Engineer: This site on bacterial flavodoxin mixes hydrophobic side chains, exposed backbone and charges of both signs. A binder has to cover the greasy parts without burying polar groups unpartnered.

The target sequence is: MKKELLIVAHAPSDNTAALSRAAFDAANNYAPDDLMVRLLSPFDVQAKDVIKADGVIIGTTENIGYMAGATKDMFDRCYNNWIDICAGKSVGVYIRAGLDGTATTHALNSILTGLRWRMMAPPLVLHGTWNPAFIDDVAELSLGMAAGMDAGIF

The starting design, a 91-residue minibinder, is: GRRFGGNRSPEDIEEEIEDLKEQIAFLKKKIPEAKEKIEELEEEIENGNDSPKQKRYLKALKKALQMAIEYYVFLKKELKEAKEELKRAKR

In silico complex, binder last:
């Protein structure tokens, strides 16, 4: 049975769009016949999208000391539908932060702990001045997520 | 991750400790299984089953193992910190 990785990425700029594209391409190019990869904006996510997925990557910006409003909106709309039936869901996280990403990391950890989702690595915090290497870092996160899901580690 | 967003109750800290222990136990079981799979793939490649697709799969699986090990180490650190926080909360 083909597994599904859902990438939920808030990408309001060309730079963050490069991150979401890298996440998608890395996972999709890994095992195109054995893994279905989807990419959605958090505004487009419905509860069923995560329920169907075997693993999730959440990519968000940090805005005004918190996760992006789009990302929080998704959780506000869907949390109650996920809390009882999505426990154990594998999740990877990346955060694009102009500063240190601490508040956003804390907020996401709190929500994901409440959902009982399993983080597969520490959140990837991409902070400070934009660095093109962030693209490779996100690709590596996504590749590892895809391979781990395929191998049954995640 | 930040574990100190103000003073947490001992009950909240104990719940986090339980969750951390469950995640650590899962990884402790899965990491050896991934290592075994990697060794099998390495042997297959050495024995001539070395297509570009096989090599790409091995590389990706090694990355997944690296992530799992790093997360395991991270979680062990988080568990230690949570246990210290619990001691402070019970004083």
């Amino acid at each position: 049975m083909k597994k599904e990785l859902l990438i939920v990425a808030h990408a309001p700029s060309d730079n963050t769009a490069a991150l979401s594209r890298a996440a998608f391409d890395a996972a999709n190019n890994y095992a195109p016949d054995d893994l279905m990869v989807r990419l959605l904006s958090p505004f487009d996510v419905q509860a069923k999208d995560v329920i169907k997925a075997d693993g999730v990557i959440i990519g968000t910006t940090e805005n005004i000391g918190y996760m992006a409003g789009a990302t929080k909106d998704m959780f506000d709309r869907c949390y109650n539908n996920w809390i009882d039936i999505c426990a154990g869901k594998s999740v990877g996280v990346y955060i694009r932060a102009g500063l240190d990403g601490t508040a956003t990391t804390h907020a996401l950890n709190s929500i994901l702990t409440g959902l009982r989702w399993r983080m597969m690595a520490p959140p990837l915090v991409l902070h400070g001045t934009w660095n093109p290497a962030f693209i490779d870092d996100v690709a590596e996160l996504s590749l590892g997520m895809a391979a781990g899901m395929d191998a049954g580690i995640f | 991750g930040r574990r100190f967003g103000g003073n947490r109750s001992p009950e909240d800290i104990e719940e986090e400790i339980e969750d951390l222990k469950e995640q650590i136990a899962f990884l402790k079981k899965k990491i050896p299984e991934a290592k075994e799979k990697i060794e099998e793939l390495e042997e297959e490649i050495e024995n001539g089953n070395d297509s570009p697709k096989q090599k790409r799969y091995l590389k990706a699986l090694k990355k997944a193992l690296q992530m799992a090990i790093e997360y395991y180490v991270f979680l062990k650190k988080e568990l230690k910190e949570a246990k210290e926080e619990l001691k402070r909360a019970k004083r």

Analyst: Every structure and every verdict on binding here comes from computation rather than measurement. Each variant is compared with the incumbent, the best design so far.

Engineer: Is Y57R with K63I and A64S, all in the binder's second helix, predicted to be stronger, weaker or unchanged?

Analyst: Stronger, and it becomes the incumbent. Arg57 still lies against target Tyr30 and replaces a hydrogen bond to Asp150 with a salt bridge. Ile63 gives up a salt bridge to target Glu140 but touches Glu140, Leu143 and Gly144. Ser64 hydrogen-bonds to the target backbone at Gly144 and Gly148. The credit can't be divided among them.

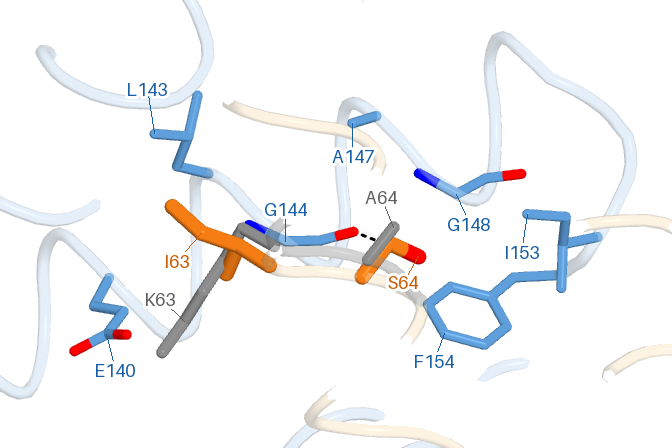
A64S and K63I near target Glu140, Leu143, Gly144 and Gly148, with old side chains gray, new ones orange and target residues blue. Dashes in these pictures mark polar contacts in a single prediction; a bond that most other predictions lack is treated as absent in the text.

Engineer: What affinity change is expected for R56E?

Analyst: None to speak of, so the incumbent stays. Either side chain only grazes target Asn29 and Tyr30, which may be why reversing the charge matters little.

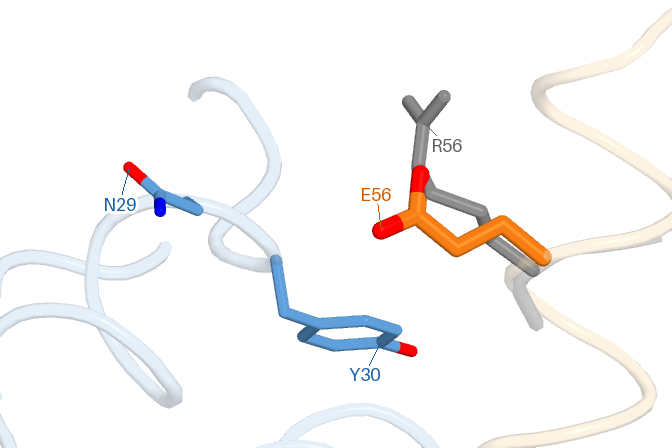
R56E beside target Asn29 and Tyr30.

Engineer: How does modelled binding shift, if at all, with E33Q in the first helix?

Analyst: It shifts upward, and the substitution is kept. Glu33 has no stable target contact, and Gln33 just brushes target Ile153. Elsewhere, binder Ser64 gains contact with target Phe154 while several other contacts disappear, so the contacts don't clearly explain the improvement.

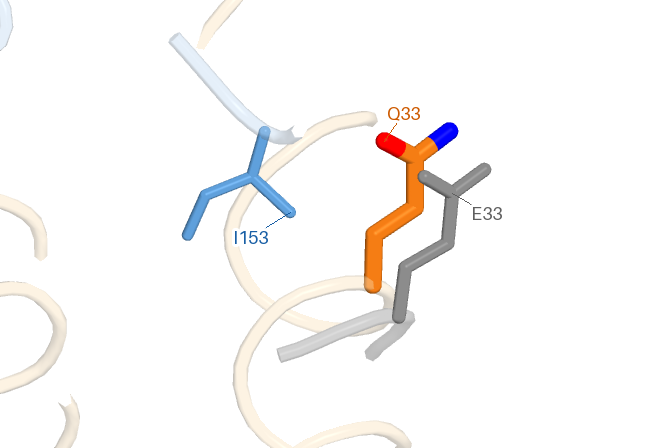
E33Q beside target Ile153.

Engineer: Would F26M, R57Y and A60N together be a gain or a loss?

Analyst: A large predicted loss. Met26 keeps target Arg118 but loses Met120, Tyr57 lacks the salt bridge to target Asp150, and Asn60 keeps target Tyr30 but loses Leu143. Both charge pairing and hydrophobic contact suffer, and either could be responsible.

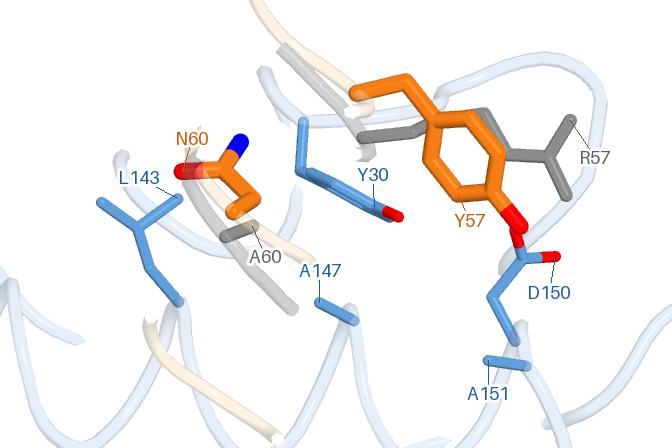
A60N and R57Y near target Tyr30, Leu143 and Asp150.

Engineer: Where does F4N with A60F and E70R fall: stronger, weaker or unchanged?

Analyst: Weaker, by prediction. In a binder loop, Asn4 trades packing against target Thr102 and His106 for a hydrogen bond to His106. Arg70 loses a faint contact with target Pro122. Phe60 touches target Tyr30 and Leu143 as alanine does, but binder Arg57 and Ile63 lose their contacts with that pair, perhaps crowded out by the ring.

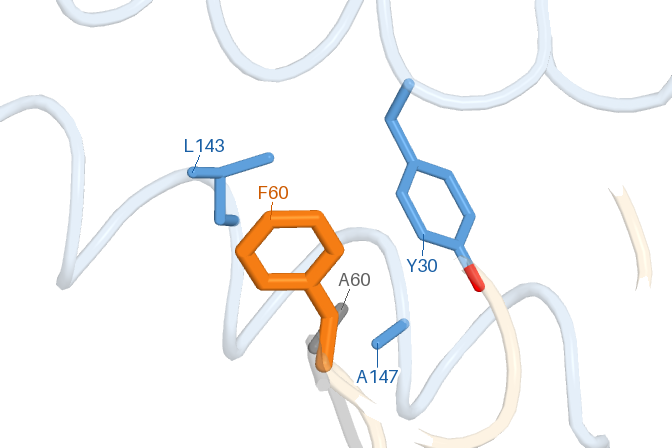
A60F near target Tyr30, Leu143 and Ala147.

Engineer: What is the expected affinity change for F4V?

Analyst: Essentially none, and Phe4 stays. Valine gives up the ring's contacts with target Thr102 and His106, suggesting that this loop contact contributes little.

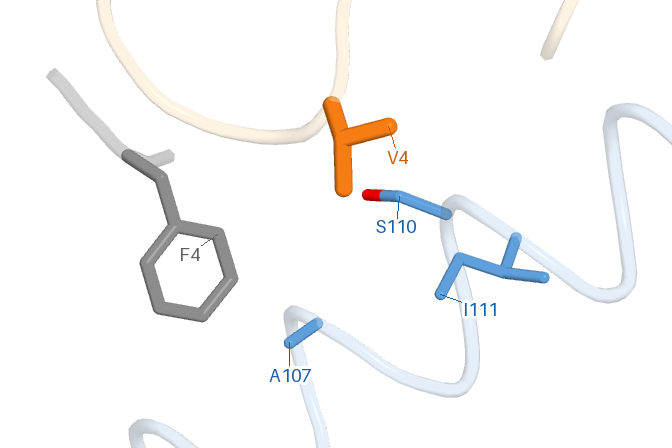
F4V, with the old binder laid onto the new pose, near target Ala107, Ser110 and Ile111.

Engineer: Does binding shift with R57V?

Analyst: It shifts downward in the prediction. Val57 still touches target Tyr30 but cannot pair with Asp150. Since this substitution comes alone, it points to the value of arginine's long, positively charged side chain.

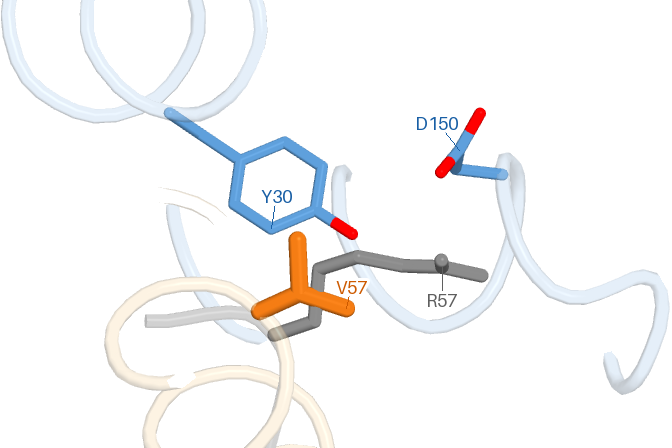
R57V beside target Tyr30 and Asp150.

Engineer: Is K53R with E70D and Y71F a gain or a loss?

Analyst: A predicted loss. Arg53 keeps the salt bridge to target Asp34 and adds one to Asp33. Asp70 no longer brushes target Pro122, and Phe71 covers target Met119 through Pro122 just as tyrosine does. Those contacts don't explain the result, though binder Ile63, Ser64 and Met67 each lose some packing.

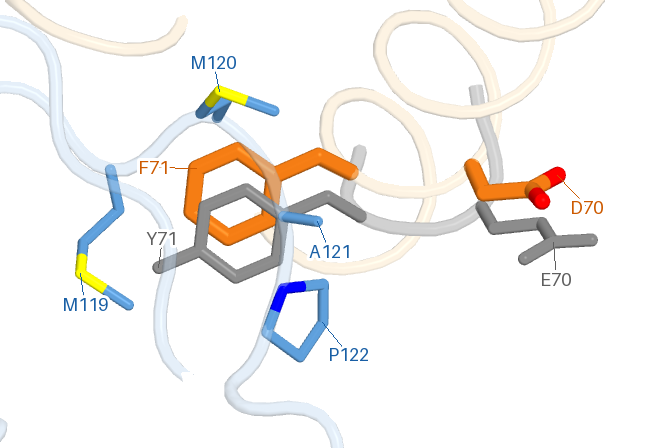
Y71F and E70D along target Met119, Met120, Ala121 and Pro122.

Engineer: How would you sort D19N with R57F and S64A: stronger, weaker or unchanged?

Analyst: Much weaker, as modelled. Asn19 retains the contact with target Thr113. Phe57 stays on target Tyr30 without the Asp150 salt bridge, and Ala64 lacks the hydroxyl that bonds to the backbone of target Gly144. Losing these polar links together is a plausible cause.

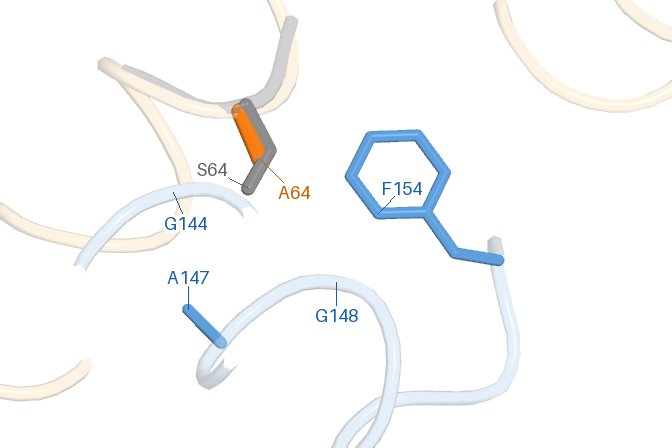
S64A near target Gly144, Ala147, Gly148 and Phe154.

Engineer: What should we expect of affinity with L27A, R56L and E70P?

Analyst: A large computed decrease. Leu56 gains packing against target Tyr30 and Leu143, while Pro70 loses a glancing contact with target Pro122. Position 27 has no lasting target contact either way. The damage may lie within the binder, since proline disrupts helices and trimming Leu27 could loosen the fold.

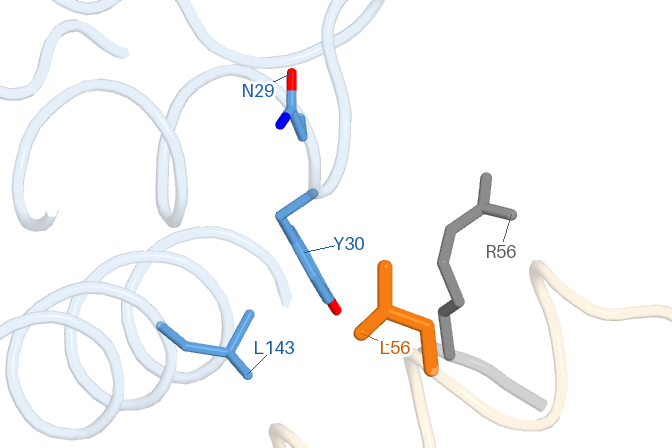
R56L near target Asn29, Tyr30 and Leu143.

Engineer: Which way, if any, does binding move with F26R, R56P and R57N?

Analyst: Sharply downward in the prediction, and the binder's pose changes. Arg26 hydrogen-bonds to the target backbone at Ile153 and Phe154, but puts a positive charge beside Arg118, where the ring otherwise rests. Pro56 sits in a helix and loses its light target contacts, while Asn57 forfeits the bridge to target Asp150. Any of these could hurt.

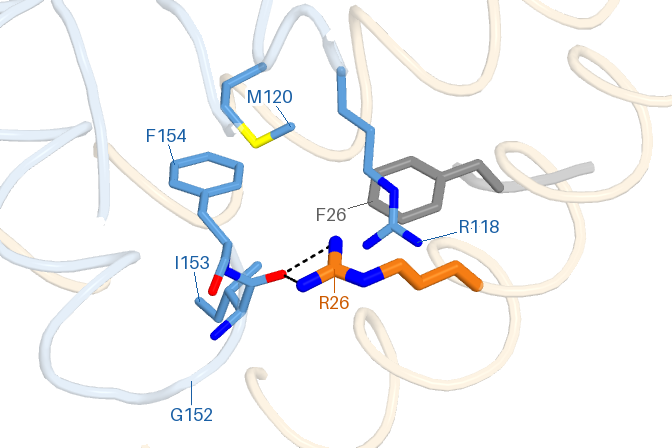
F26R near target Arg118, Met120, Ile153 and Phe154.

Engineer: Would K30W be a gain or a loss?

Analyst: A large modelled loss. Trp30 keeps target Ile153 and adds Phe154, but binder Arg57, Ile63 and Ser64 lose packing against target Tyr30, Leu143 and Phe154, respectively. The bulky ring may keep the second helix from seating well.

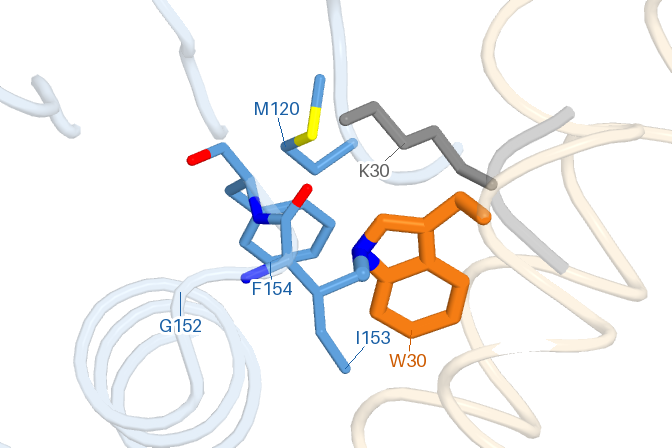
K30W near target Met120, Ile153 and Phe154.

Engineer: Is A60P with I63T and E70K stronger, weaker or unchanged?

Analyst: It is predicted to be weaker. Pro60 preserves the contacts with target Tyr30 and Leu143 but may strain its helix. The smaller, more polar Thr63 keeps target Glu140 and loses Leu143, and Lys70 drops the faint contact with target Pro122. No single cause is isolated.

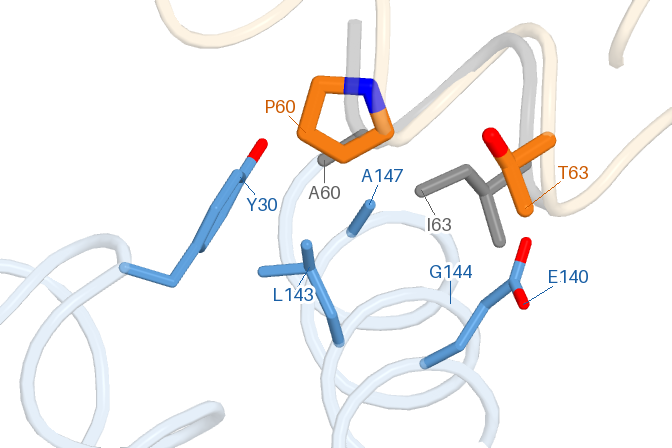
A60P and I63T near target Tyr30, Glu140 and Leu143.

Engineer: What is the expected affinity change for A68N?

Analyst: An increase, making this the incumbent. Ala68, in the second helix, hardly reaches target Met120, whereas Asn68 hydrogen-bonds to its backbone and rests against Phe154. The amide seems to supply a partner for exposed backbone, outweighing some packing lost by binder Ile63 and Ser64.

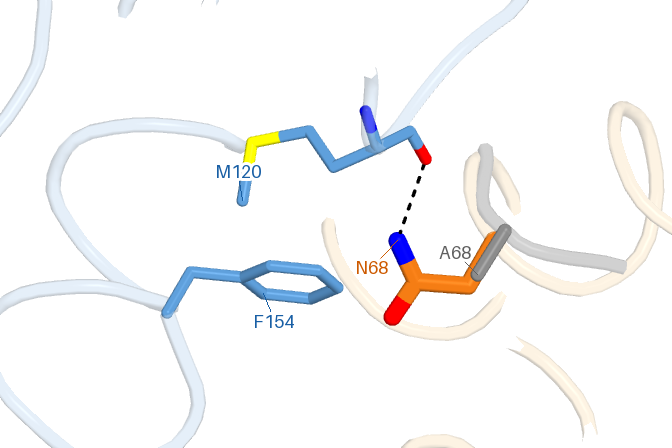
A68N beside target Met120 and Phe154.

Engineer: How does binding shift, if at all, with K53R alone?

Analyst: Predicted binding hardly moves, so Lys53 stays. Both side chains form a salt bridge with target Asp34. That hints that the earlier loss involving K53R owes more to E70D or Y71F.

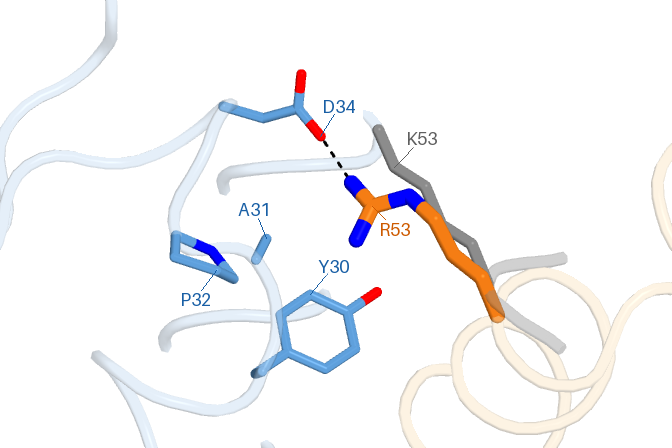
K53R near target Tyr30, Pro32 and Asp34.

Engineer: Is F26V a gain or a loss?

Analyst: A computed loss. In this incumbent, Phe26 lies against target Arg118 and Phe154, while Val26 merely skims Met120. Valine is probably too short to cover that surface.

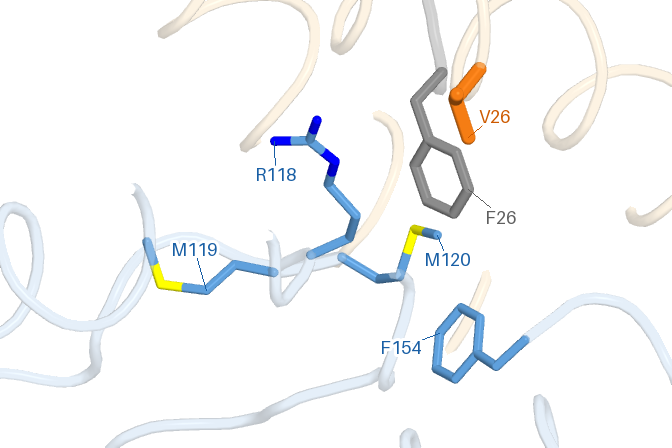
F26V near target Arg118, Met120 and Phe154.

Engineer: Which design is best overall?

Analyst: The one carrying E33Q, Y57R, K63I, A64S and A68N. It is predicted to bind far better than the start, with a confidently modelled interface.

Its sequence is: GRRFGGNRSPEDIEEEIEDLKEQIAFLKKKIPQAKEKIEELEEEIENGNDSPKQKRRLKALKISLQMNIEYYVFLKKELKEAKEELKRAKR

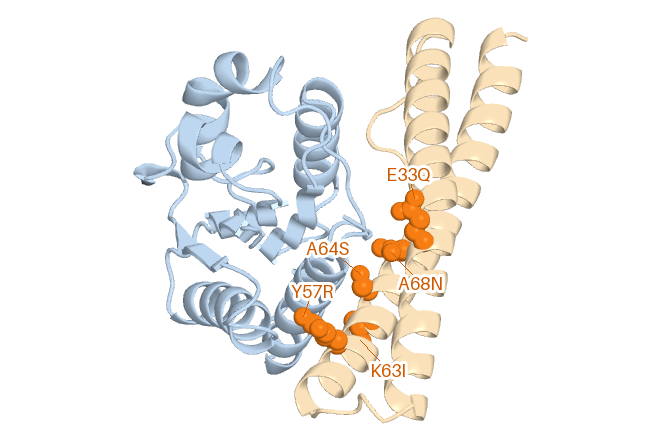
The final complex, with the target pale blue, the binder pale orange and side chains that differ from the start as orange spheres.

Engineer: What does this target want from a binder?

Analyst: The predictions favor a closely seated second helix with well-placed polar groups. Single substitutions support Arg57, whose charge reaches target Asp150 and, in the final model, Asp34, and Asn68, whose amide meets the backbone of target Met120. In the first helix they support aromatic Phe26 against target Arg118 and Phe154, and neutral Gln33 over glutamate, for unclear reasons.

Evidence from combined substitutions is less certain. It favors small Ala60 against target Tyr30 and Leu143, hydrophobic Ile63 by target Glu140, the Ser64 hydroxyl on the backbone of target Gly144, and Tyr71 over target Met119 through Pro122. The binder tolerates valine at 4, arginine at 53 and glutamate at 56.

The predictions argue against removing the charge at 57, shrinking Phe26 or putting tryptophan at 30. Prolines in the second helix and a positive charge facing target Arg118 are probably best avoided too.